The target is a TfoX C-terminal domain-containing protein from an unclassified Bacteroidota organism, and the sequence used may be one domain of it.

Target sequence: MGKLLHLPNIGQELEKKLLAAGIDSPERLREKGSRNAFVKIKTIDSSANFDMLLSLEGAVQGLLSDELEIQTTSELKEFMEIFNQ

The binder is an antibody Fv, numbered sequentially along each chain. Its residues are labeled VH or VL, and unlabeled residues belong to the target.

Starting design: VH: EVQLQESGPSLVKPSQTLSLTCSVTGDSITRLIWSWIRKFPGNKLEYMGYIRRNGSTDYHPSLKSRISITRDTSKNQYYLQLNSVTTEDTATYYCARGNIGYWGQGTSVTVSS VL: DIVLTQSPATLSVTPGDSVSLSCRASQSVDEFLHWYQQKSHESPRLLIKYASTLLSGIPSRFSGSGSGTDFTLSINSVETEDFGMYFCQQTQQNPLTFGGGTKLEIK

This is the structural model for those sequences.
């Protein structure tokens, strides 16, 4: 069982995408942050979406995605709206 | 189709305040972030700042003491106010949707006595 | 501030040539580097976002590559409508900054 699987919100599919994007540890994911990790995954997986971004941020903070503060989710939504325009 | 249109004076005297309006159609300014960028003579671009969905702002540090970005959501407009201008503020001013991507046509502003 | 250095300042080519424009960042911007084109009397137009993602409606002769500090915009077989200014922009950290531009002109 990989170290990434110990993080909240990270299942086997998301772990594979993180590894393919060169993010191979919890320390690396925290260093890169959710936004950078999302951009890297999006280049190899066109289905990457807002739910994945929330999952990554939760993993970075050690929280379930539904435990994120409203300010955090609002900023991530702004990022996604810009990204998808 | 989203459209951004800058409007305001083309000539401002030194020490006065430059005020510009960006009128937005085809999207709501309560989404994304909304930016002001300027292009100086000689093709140098400067990102001045933006207003977020929640109305909070982020400004370029060199402008922070004299810039204000505000909005009126009922008119779907947002505004630039730049105080105490000098001839060095002569530029083409653009409004833009997001921190990348879609810019208005720009409005030329000259600061001169 | 993150300084973006574009080179060359001017690139003179004949239509049909293939070219590469460089943008180098003073520190890593990861993938948060974007390319714009600005033709005379027009506003800048985004060509490529996040280093390599081509915007809808942009011709496939444009491509972007790089990560971290060294980035390249490539134009395969330049066409007459491609002449103008090209700028890179980083959005990794505030203040957001632009490169000084490369002028692509006809030889």
């Amino acid at each position: 069982m990989g170290k990434l699987l110990h993080l909240p919100n990270i299942g086997q599919e998301l772990e594979k995408k993180l590894l393919a994007a060169g993010i191979d540890s919890p320390e690396r994911l925290r260093e890169k942050g959710s936004r950078n990790a999302f951009v890297k995954i999006k280049t190899i997986d066109s289905s990457a979406n807002f739910d994945m971004l929330l999952s990554l941020e939760g993993a970075v903070q050690g929280l379930l995605s539904d435990e994120l503060e409203i300010q955090t989710t609002s900023e991530l939504k702004e990022f996604m709206e810009i990204f998808n325009q | 189709e989203v459209q951004l249109q800058e409007s305001g004076p083309s000539l401002v005297k030194p020490s006065q305040t430059l005020s510009l309006t960006c009128s937005v159609t085809g999207d709501s300014i309560t989404r994304l972030i909304w930016s002001w960028i300027r292009k100086f003579p000689g093709n140098k671009l400067e990102y001045m700042g933006y207003i977020r969905r929640n109305g909070s702002t982020d400004y370029h540090p060199s402008l922070k003491s004299r810039i204000s970005i505000t909005r009126d959501t009922s008119k779907n407009q947002y505004y630039l106010q730049l105080n105490s201008v000098t001839t060095e503020d002569t530029a083409t001013y653009y409004c833009a949707r997001g921190n990348i991507g879609y810019w208005g046509q720009g409005t030329s502003v000259t600061v001169s006595s | 501030d993150i300084v973006l250095t574009q080179s060359p300042a001017t690139l003179s080519v004949t239509p049909g040539d293939s070219v590469s424009l460089s943008c180098r960042a003073s520190q890593s911007v990861d993938e948060f580097l974007h390319w714009y084109q600005q033709k005379s009397h027009e506003s800048p137009r985004l060509l490529i976002k996040y280093a390599s993602t081509l915007l809808s409606g942009i011709p496939s002769r444009f491509s972007g590559s790089g990560s971290g500090t060294d980035f390249t915009l490539s134009i395969n077989s330049v066409e007459t409508e491609d002449f103008g200014m090209y700028f890179c922009q980083q959005t990794q950290q505030n203040p957001l900054t632009f490169g000084g531009g490369t002028k692509l002109e006809i030889k």

The site spans two helical stretches, one running from Lys32 to Thr43 and the other from around Glu78 to Asn84, followed by the terminal Gln85. VL mainly faces the basic first stretch and Phe83, while VH faces the acidic residues and Ile82 of the second. All structures and binding outcomes here are computational estimates, and none has been measured. Each step is compared with the parent sequence, the best design up to that point.

Step 1 combines VH Arg31Glu + Leu32Ile + Arg97Gln. VH Arg31 grazes Glu81, VH Leu32 packs against Glu81 and Ile82 with a backbone hydrogen bond to Glu81, and VH Arg97 packs against and hydrogen-bonds to Gln85. The variant ranks far lower, and no reliable pose emerges. A new carboxylate near Glu81 may be repelled, although the three effects cannot be separated.

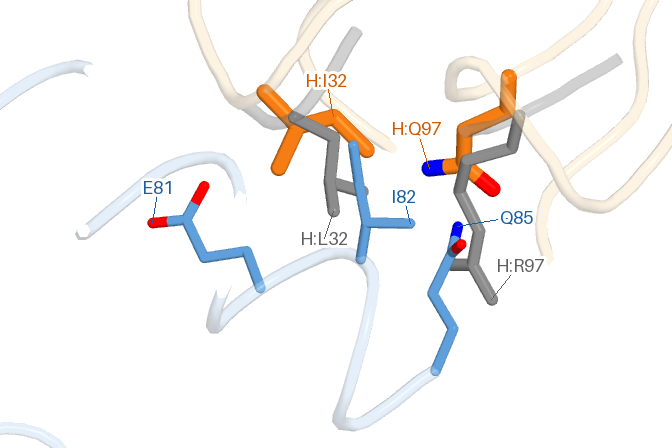
VH Leu32Ile and Arg97Gln beside Glu81, Ile82 and Gln85, with old side chains in gray, new ones in orange and target residues in blue. In every panel, a dashed line is a polar contact in that particular model; some don't hold up in repeat predictions, and the text doesn't count them.

Step 2 tests VH Arg52Tyr in CDR-H2, where the arginine only brushes Glu78. Predicted binding is greatly reduced, and the complex is uncertain. So slight a contact does not explain the loss, though the positive charge may help near this acidic surface.

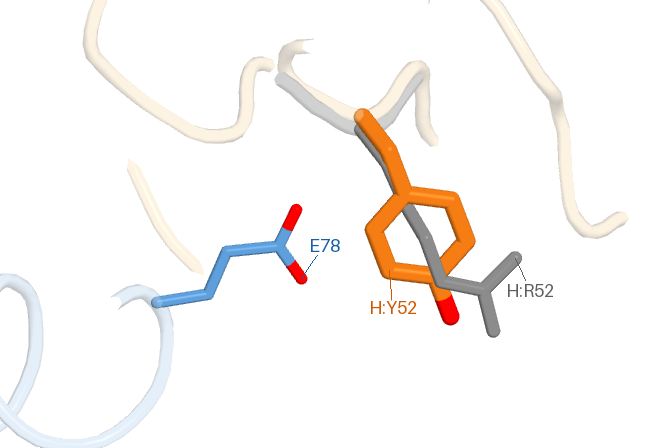
VH Arg52Tyr near Glu78, overlaid on the parent pose.

In step 3, VH Leu32His alters the CDR-H1 residue lying against Glu81 and Ile82. The calculation strongly disfavors it and settles on no clear pose. A rigid, polar ring probably fits these side chains less well than leucine does.

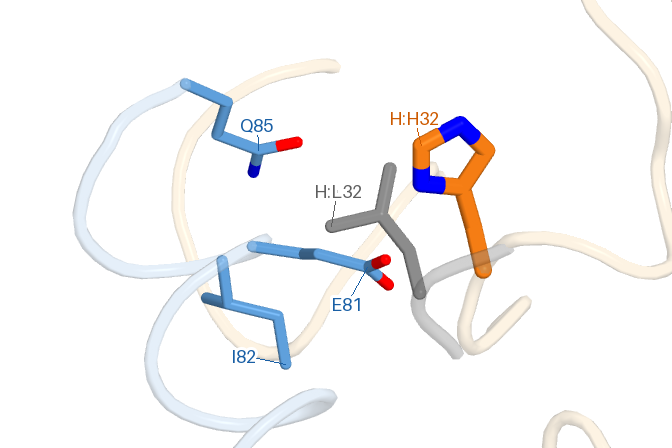
VH Leu32His with Glu81, Ile82 and Gln85, overlaid on the parent pose.

Step 4, VL Lys49Asn, changes a framework residue that hydrogen-bonds to the backbone of Phe83. The result is a much poorer predicted binder with no dependable placement. Asparagine is likely too short to reach that backbone, and it lacks the charge that suits the exposed carbonyls at a helix end.

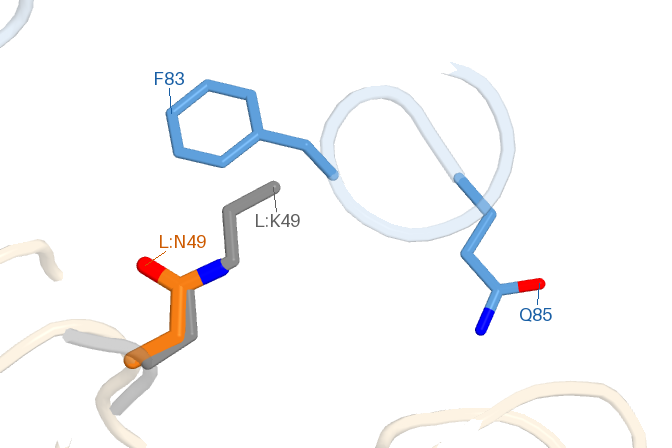
VL Lys49Asn near Phe83 and Gln85, overlaid on the parent pose.

Step 5 introduces VH Arg52Lys + VH Arg97Val + VL Tyr50Ala. The arginines contact Glu78 (lightly) and Gln85, respectively, and the tyrosine rests on Val39 and Phe83. This combination comes out far behind in the prediction, its contacts unresolved. Removing a ring from the hydrophobic patch is one plausible cause, and losing the bond to Gln85 is another.

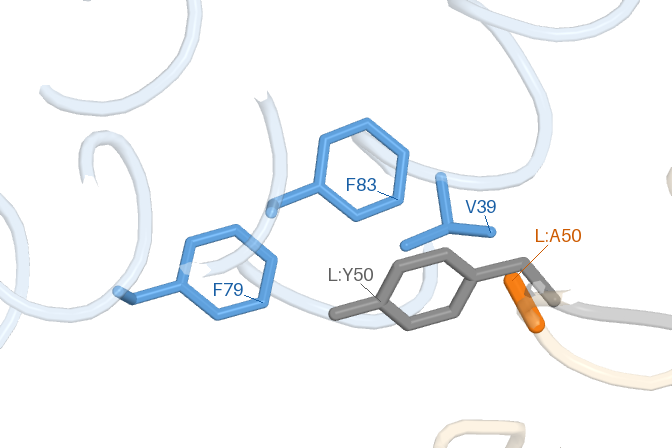
VL Tyr50Ala with Val39, Phe79 and Phe83.

Step 6 pairs VH Arg53Val + Ile100Met. VH Arg53 forms a salt bridge with Glu81 and a backbone hydrogen bond to Glu78, and it packs against Glu78 and the like-charged Lys77. VH Ile100 covers Ile82 and bonds through its backbone to Gln85. The pair ranks much lower and cannot be placed with confidence. Valine may suit the charged surroundings poorly, or methionine may disturb the fit at Ile82.

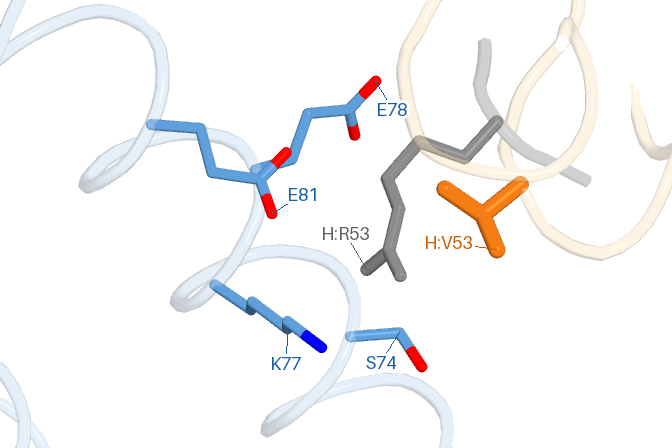
VH Arg53Val with Ser74, Lys77, Glu78 and Glu81.

Step 7 is VL Tyr50Trp, enlarging the CDR-L2 ring that lies on Val39 and Phe83. Predicted binding falls sharply, with no trustworthy pose. Since tryptophan is also aromatic, the position seems to require a particular size and shape.

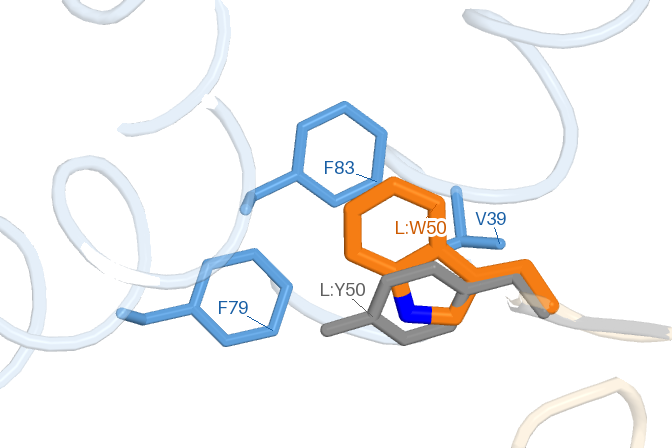
VL Tyr50Trp with Val39, Phe79 and Phe83, overlaid on the parent pose.

Step 8 makes VH Leu32Gln at the contact with Glu81 and Ile82. It is heavily disfavored by the calculation, which leaves the binding mode undefined. As with histidine, a polar group may be a poor substitute for leucine's nonpolar branch.

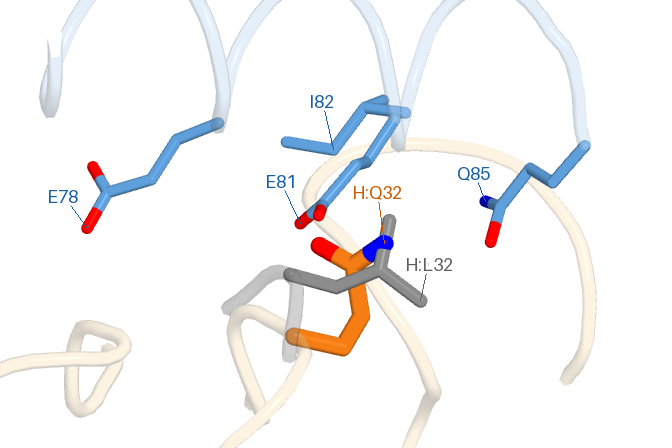
VH Leu32Gln with Glu78, Glu81, Ile82 and Gln85, overlaid on the parent pose.

Step 9 applies VH Ile33Ala + Arg53Pro, replacing one residue that packs on Ile82 and another that contacts Lys77, Glu78 and Glu81. The variant is a far poorer predicted binder and yields no firm pose. Alanine would cover less of Ile82, while proline cannot donate a backbone hydrogen bond and may distort CDR-H2. Either could be responsible.

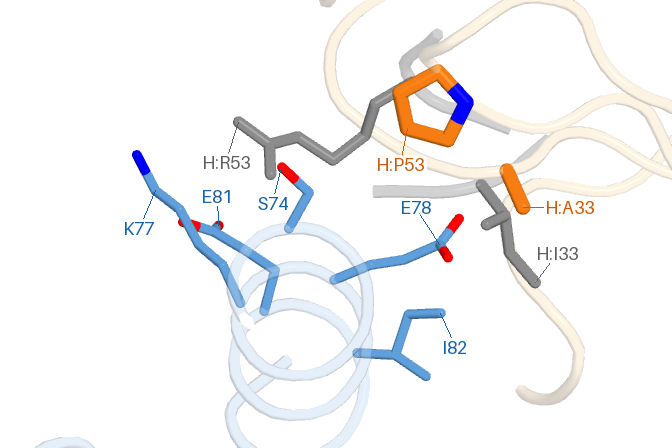
VH Arg53Pro and Ile33Ala with Ser74, Lys77, Glu78, Glu81 and Ile82.

Step 10 brings together VH Leu32Glu + VH Asn99Arg + VL Tyr50Phe. The leucine lies on Glu81 and Ile82, the asparagine skims Ile82, and the tyrosine meets Val39 and Phe83. The design ranks far below the parent sequence, with no reliable interface. Charges now flank the hydrophobic Ile82, and one also faces the like-charged Glu81, so the loss need not come from the missing tyrosine hydroxyl.

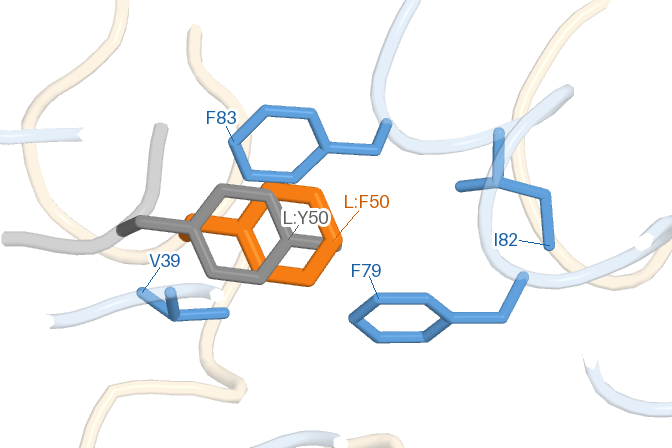
VL Tyr50Phe with Val39, Phe79, Ile82 and Phe83.

Step 11 tests VH Arg53Ser, at the residue that binds Glu78 and Glu81 while lying close to Lys77. Predicted binding is improved, and the variant becomes the parent sequence. The serine packs against Glu78 and hydrogen-bonds to it through both side chain and backbone. VH Arg52 gains contact with Glu75, while VH Leu32 loses its bond to Glu81 and its packing on Ile82. A small polar residue likely avoids repulsion from Lys77 while still suiting Glu78, which valine and proline may do less well.

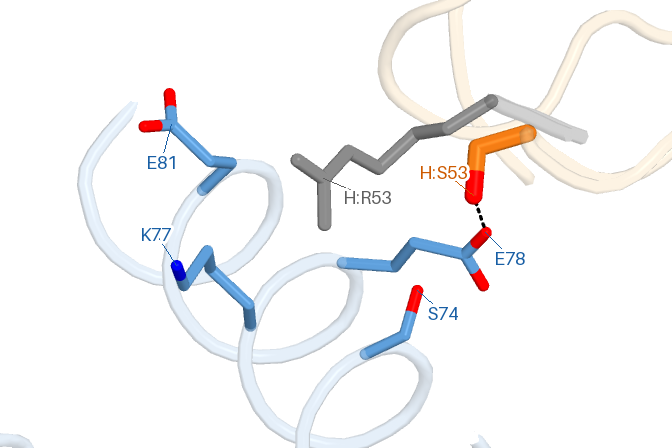
VH Arg53Ser with Ser74, Lys77, Glu78 and Glu81.

Step 12 combines VL Asp30Glu + Phe32Leu + Tyr50Phe. VL Asp30 forms a salt bridge with Lys32 and touches Asn36, VL Phe32 lies across Arg35, Asn36, Val39 and Phe79, and VL Tyr50 covers Val39 and Phe83. The set comes out far behind in the prediction and has no settled pose. Each change is conservative, but together they may upset a close fit along the first helix.

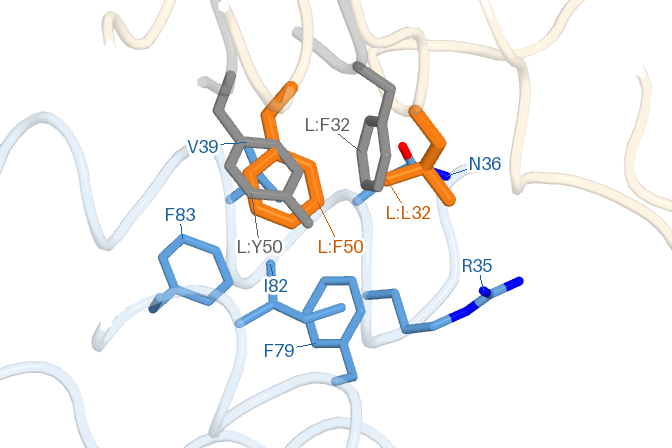
VL Phe32Leu and Tyr50Phe with Arg35, Asn36, Val39, Phe79, Ile82 and Phe83.

Step 13 makes VL Tyr50Asn + Leu55Arg in CDR-L2, where the tyrosine packs on Val39 and Phe83 and the leucine scarcely reaches Gln85. Predicted binding is much reduced, and the placement is unreliable. A short amide would cover the hydrophobic patch poorly, though the arginine may also contribute.

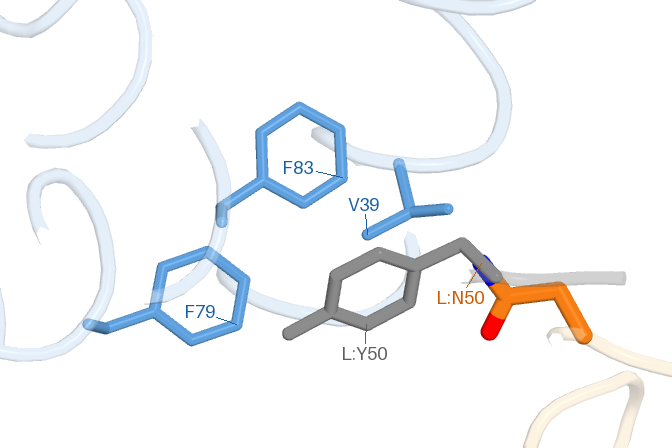
VL Tyr50Asn with Val39, Phe79 and Phe83.

Step 14 introduces VH Arg31Ala + VH Gly101Val + VL Gln92Tyr. In the current parent sequence, the arginine forms a salt bridge with Glu81, while the glycine and glutamine lightly touch Gln85 and Asn36, respectively. The calculation strongly disfavors the variant and finds no convincing pose. Loss of the salt bridge could explain this, as could crowding by either larger residue.

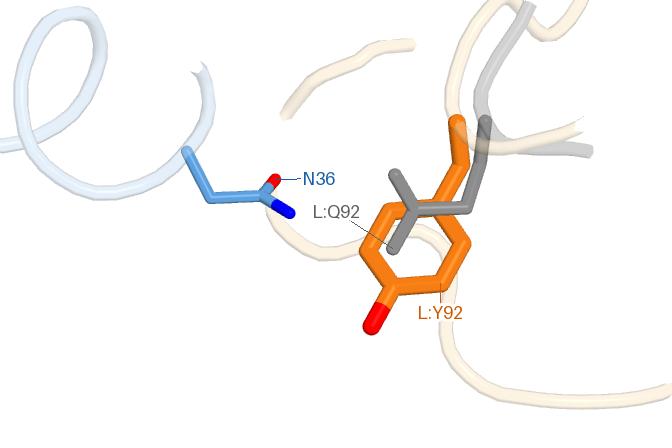
VL Gln92Tyr near Asn36, overlaid on the parent pose.

Step 15 pairs VH Arg97Lys + VL Leu55Phe. The arginine hydrogen-bonds to Gln85, which the leucine only grazes. The pair ranks higher, and both mutations are carried forward. The lysine makes little contact with Gln85, but the phenylalanine now packs against it. The ring may more than repay the lost bond, while lysine keeps a charge that glutamine and valine lacked. Neither mutation is tested alone.

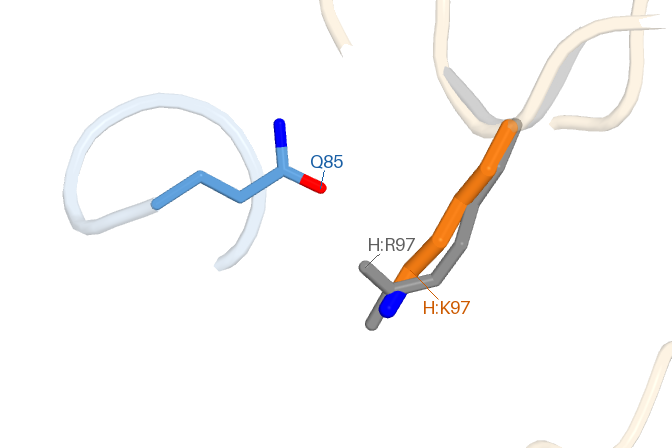
VH Arg97Lys beside Gln85.

Step 16 applies VH Gly101His + VL Glu31Trp. The glycine sits at the edge of Gln85, and the glutamate packs against Val39 and Lys40, forming a salt bridge with the latter. This is a much poorer predicted binder, with an indeterminate pose. Tryptophan cannot pair with the charge on Lys40, and histidine may strain CDR-H3 where glycine allows freedom.

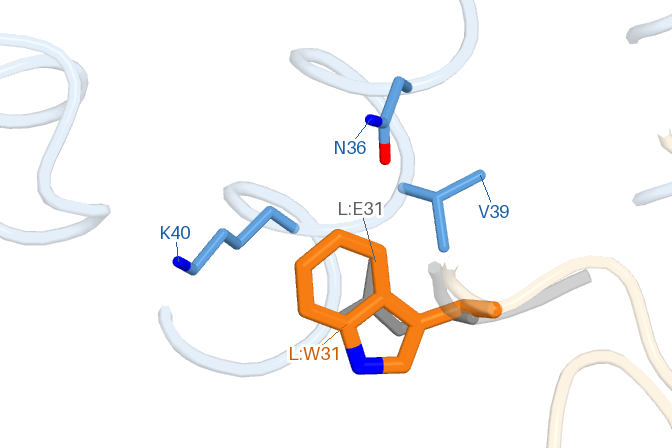
VL Glu31Trp with Asn36, Val39 and Lys40.

Step 17 combines VH Ile29Val + VH Gly98Asn + VL Phe32Met. The isoleucine has no steady target contact, the glycine barely reaches Ile82, and the phenylalanine spans Arg35, Asn36, Val39 and Phe79. The variant comes out ahead in the prediction, and all three mutations enter the parent sequence.

The valine stays clear of the target, the methionine keeps the ring's partners, and the asparagine packs on Ile82 and hydrogen-bonds to Gln85. VL Asp30 regains a hydrogen bond to Asn36, whereas VH Arg52 leaves Glu75 and VH Ser53 loses its bonds to Glu78. The asparagine's added contacts are a plausible source of the gain, and flexible methionine may fit where branched leucine might not, but the contributions are not isolated.

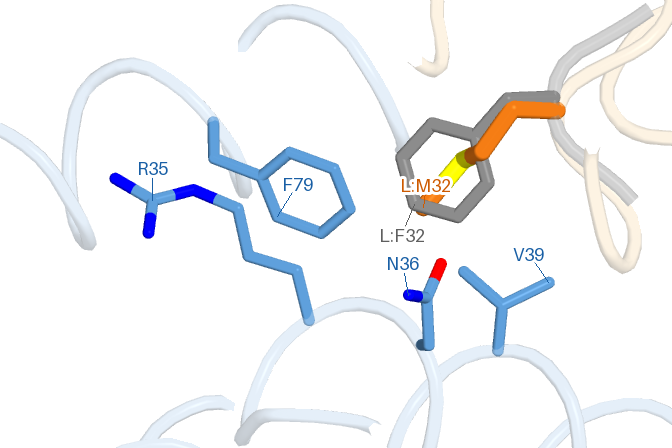
VL Phe32Met with Arg35, Asn36, Val39 and Phe79.

Step 18 tests VH Ile100Tyr + VL Asp30Ser. The isoleucine packs on Ile82 and bonds through its backbone to Gln85, and the aspartate engages Lys32 by a salt bridge and Asn36 by packing and a hydrogen bond. The design ranks far lower, with no credible pose. Serine gives up the charge pairing, and tyrosine may be too bulky beside Ile82.

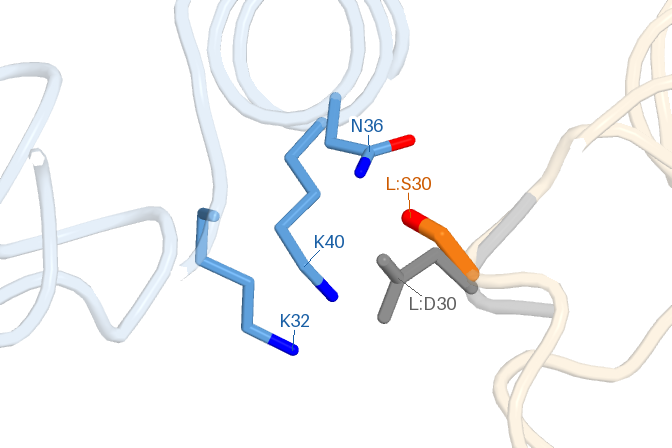
VL Asp30Ser near Lys32, Asn36 and Lys40, overlaid on the parent pose.

The best design is therefore that of step 17, carrying VH Ile29Val + Arg53Ser + Arg97Lys + Gly98Asn and VL Phe32Met + Leu55Phe. It ranks far higher than the starting design, and its interface is predicted with confidence.

Final design: VH: EVQLQESGPSLVKPSQTLSLTCSVTGDSVTRLIWSWIRKFPGNKLEYMGYIRSNGSTDYHPSLKSRISITRDTSKNQYYLQLNSVTTEDTATYYCAKNNIGYWGQGTSVTVSS VL: DIVLTQSPATLSVTPGDSVSLSCRASQSVDEMLHWYQQKSHESPRLLIKYASTLFSGIPSRFSGSGSGTDFTLSINSVETEDFGMYFCQQTQQNPLTFGGGTKLEIK

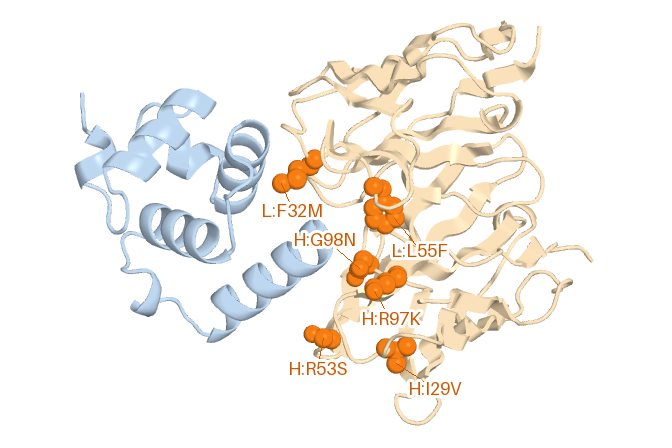
The final complex, with the target in pale blue, the binder in pale orange and side chains that differ from the start as orange spheres.

For this target, the predictions favor a closely fitted hydrophobic center bordered by complementary charges. VL Tyr50 covers Val39, Phe79 and Phe83, VL Met32 lies along the first helix, and VH Ile33 and Ile100 pack on Ile82, with VH Leu32 against Glu78 and Glu81. Acidic VL Asp30 and Glu31 meet Lys32 and Lys40, and basic VH Arg31 and Arg52 meet Glu81 and Glu78. At the chain end, VL Lys49 bonds to the backbones of Phe83 and Gln85, while VH Asn98, the VH Ile100 backbone and the ring of VL Phe55 all engage Gln85.

Single mutations give the firmest guidance. The calculation favors a small polar serine over arginine at VH 53, near Lys77, and it disfavors histidine or glutamine at VH 32, tyrosine at VH 52, asparagine at VL 49 and tryptophan at VL 50. Combined mutations suggest, less firmly, that a design should also avoid shrinking VL Tyr50, adding bulk at VH 100 or 101, or removing the charges that pair with Lys32, Lys40 and Glu81.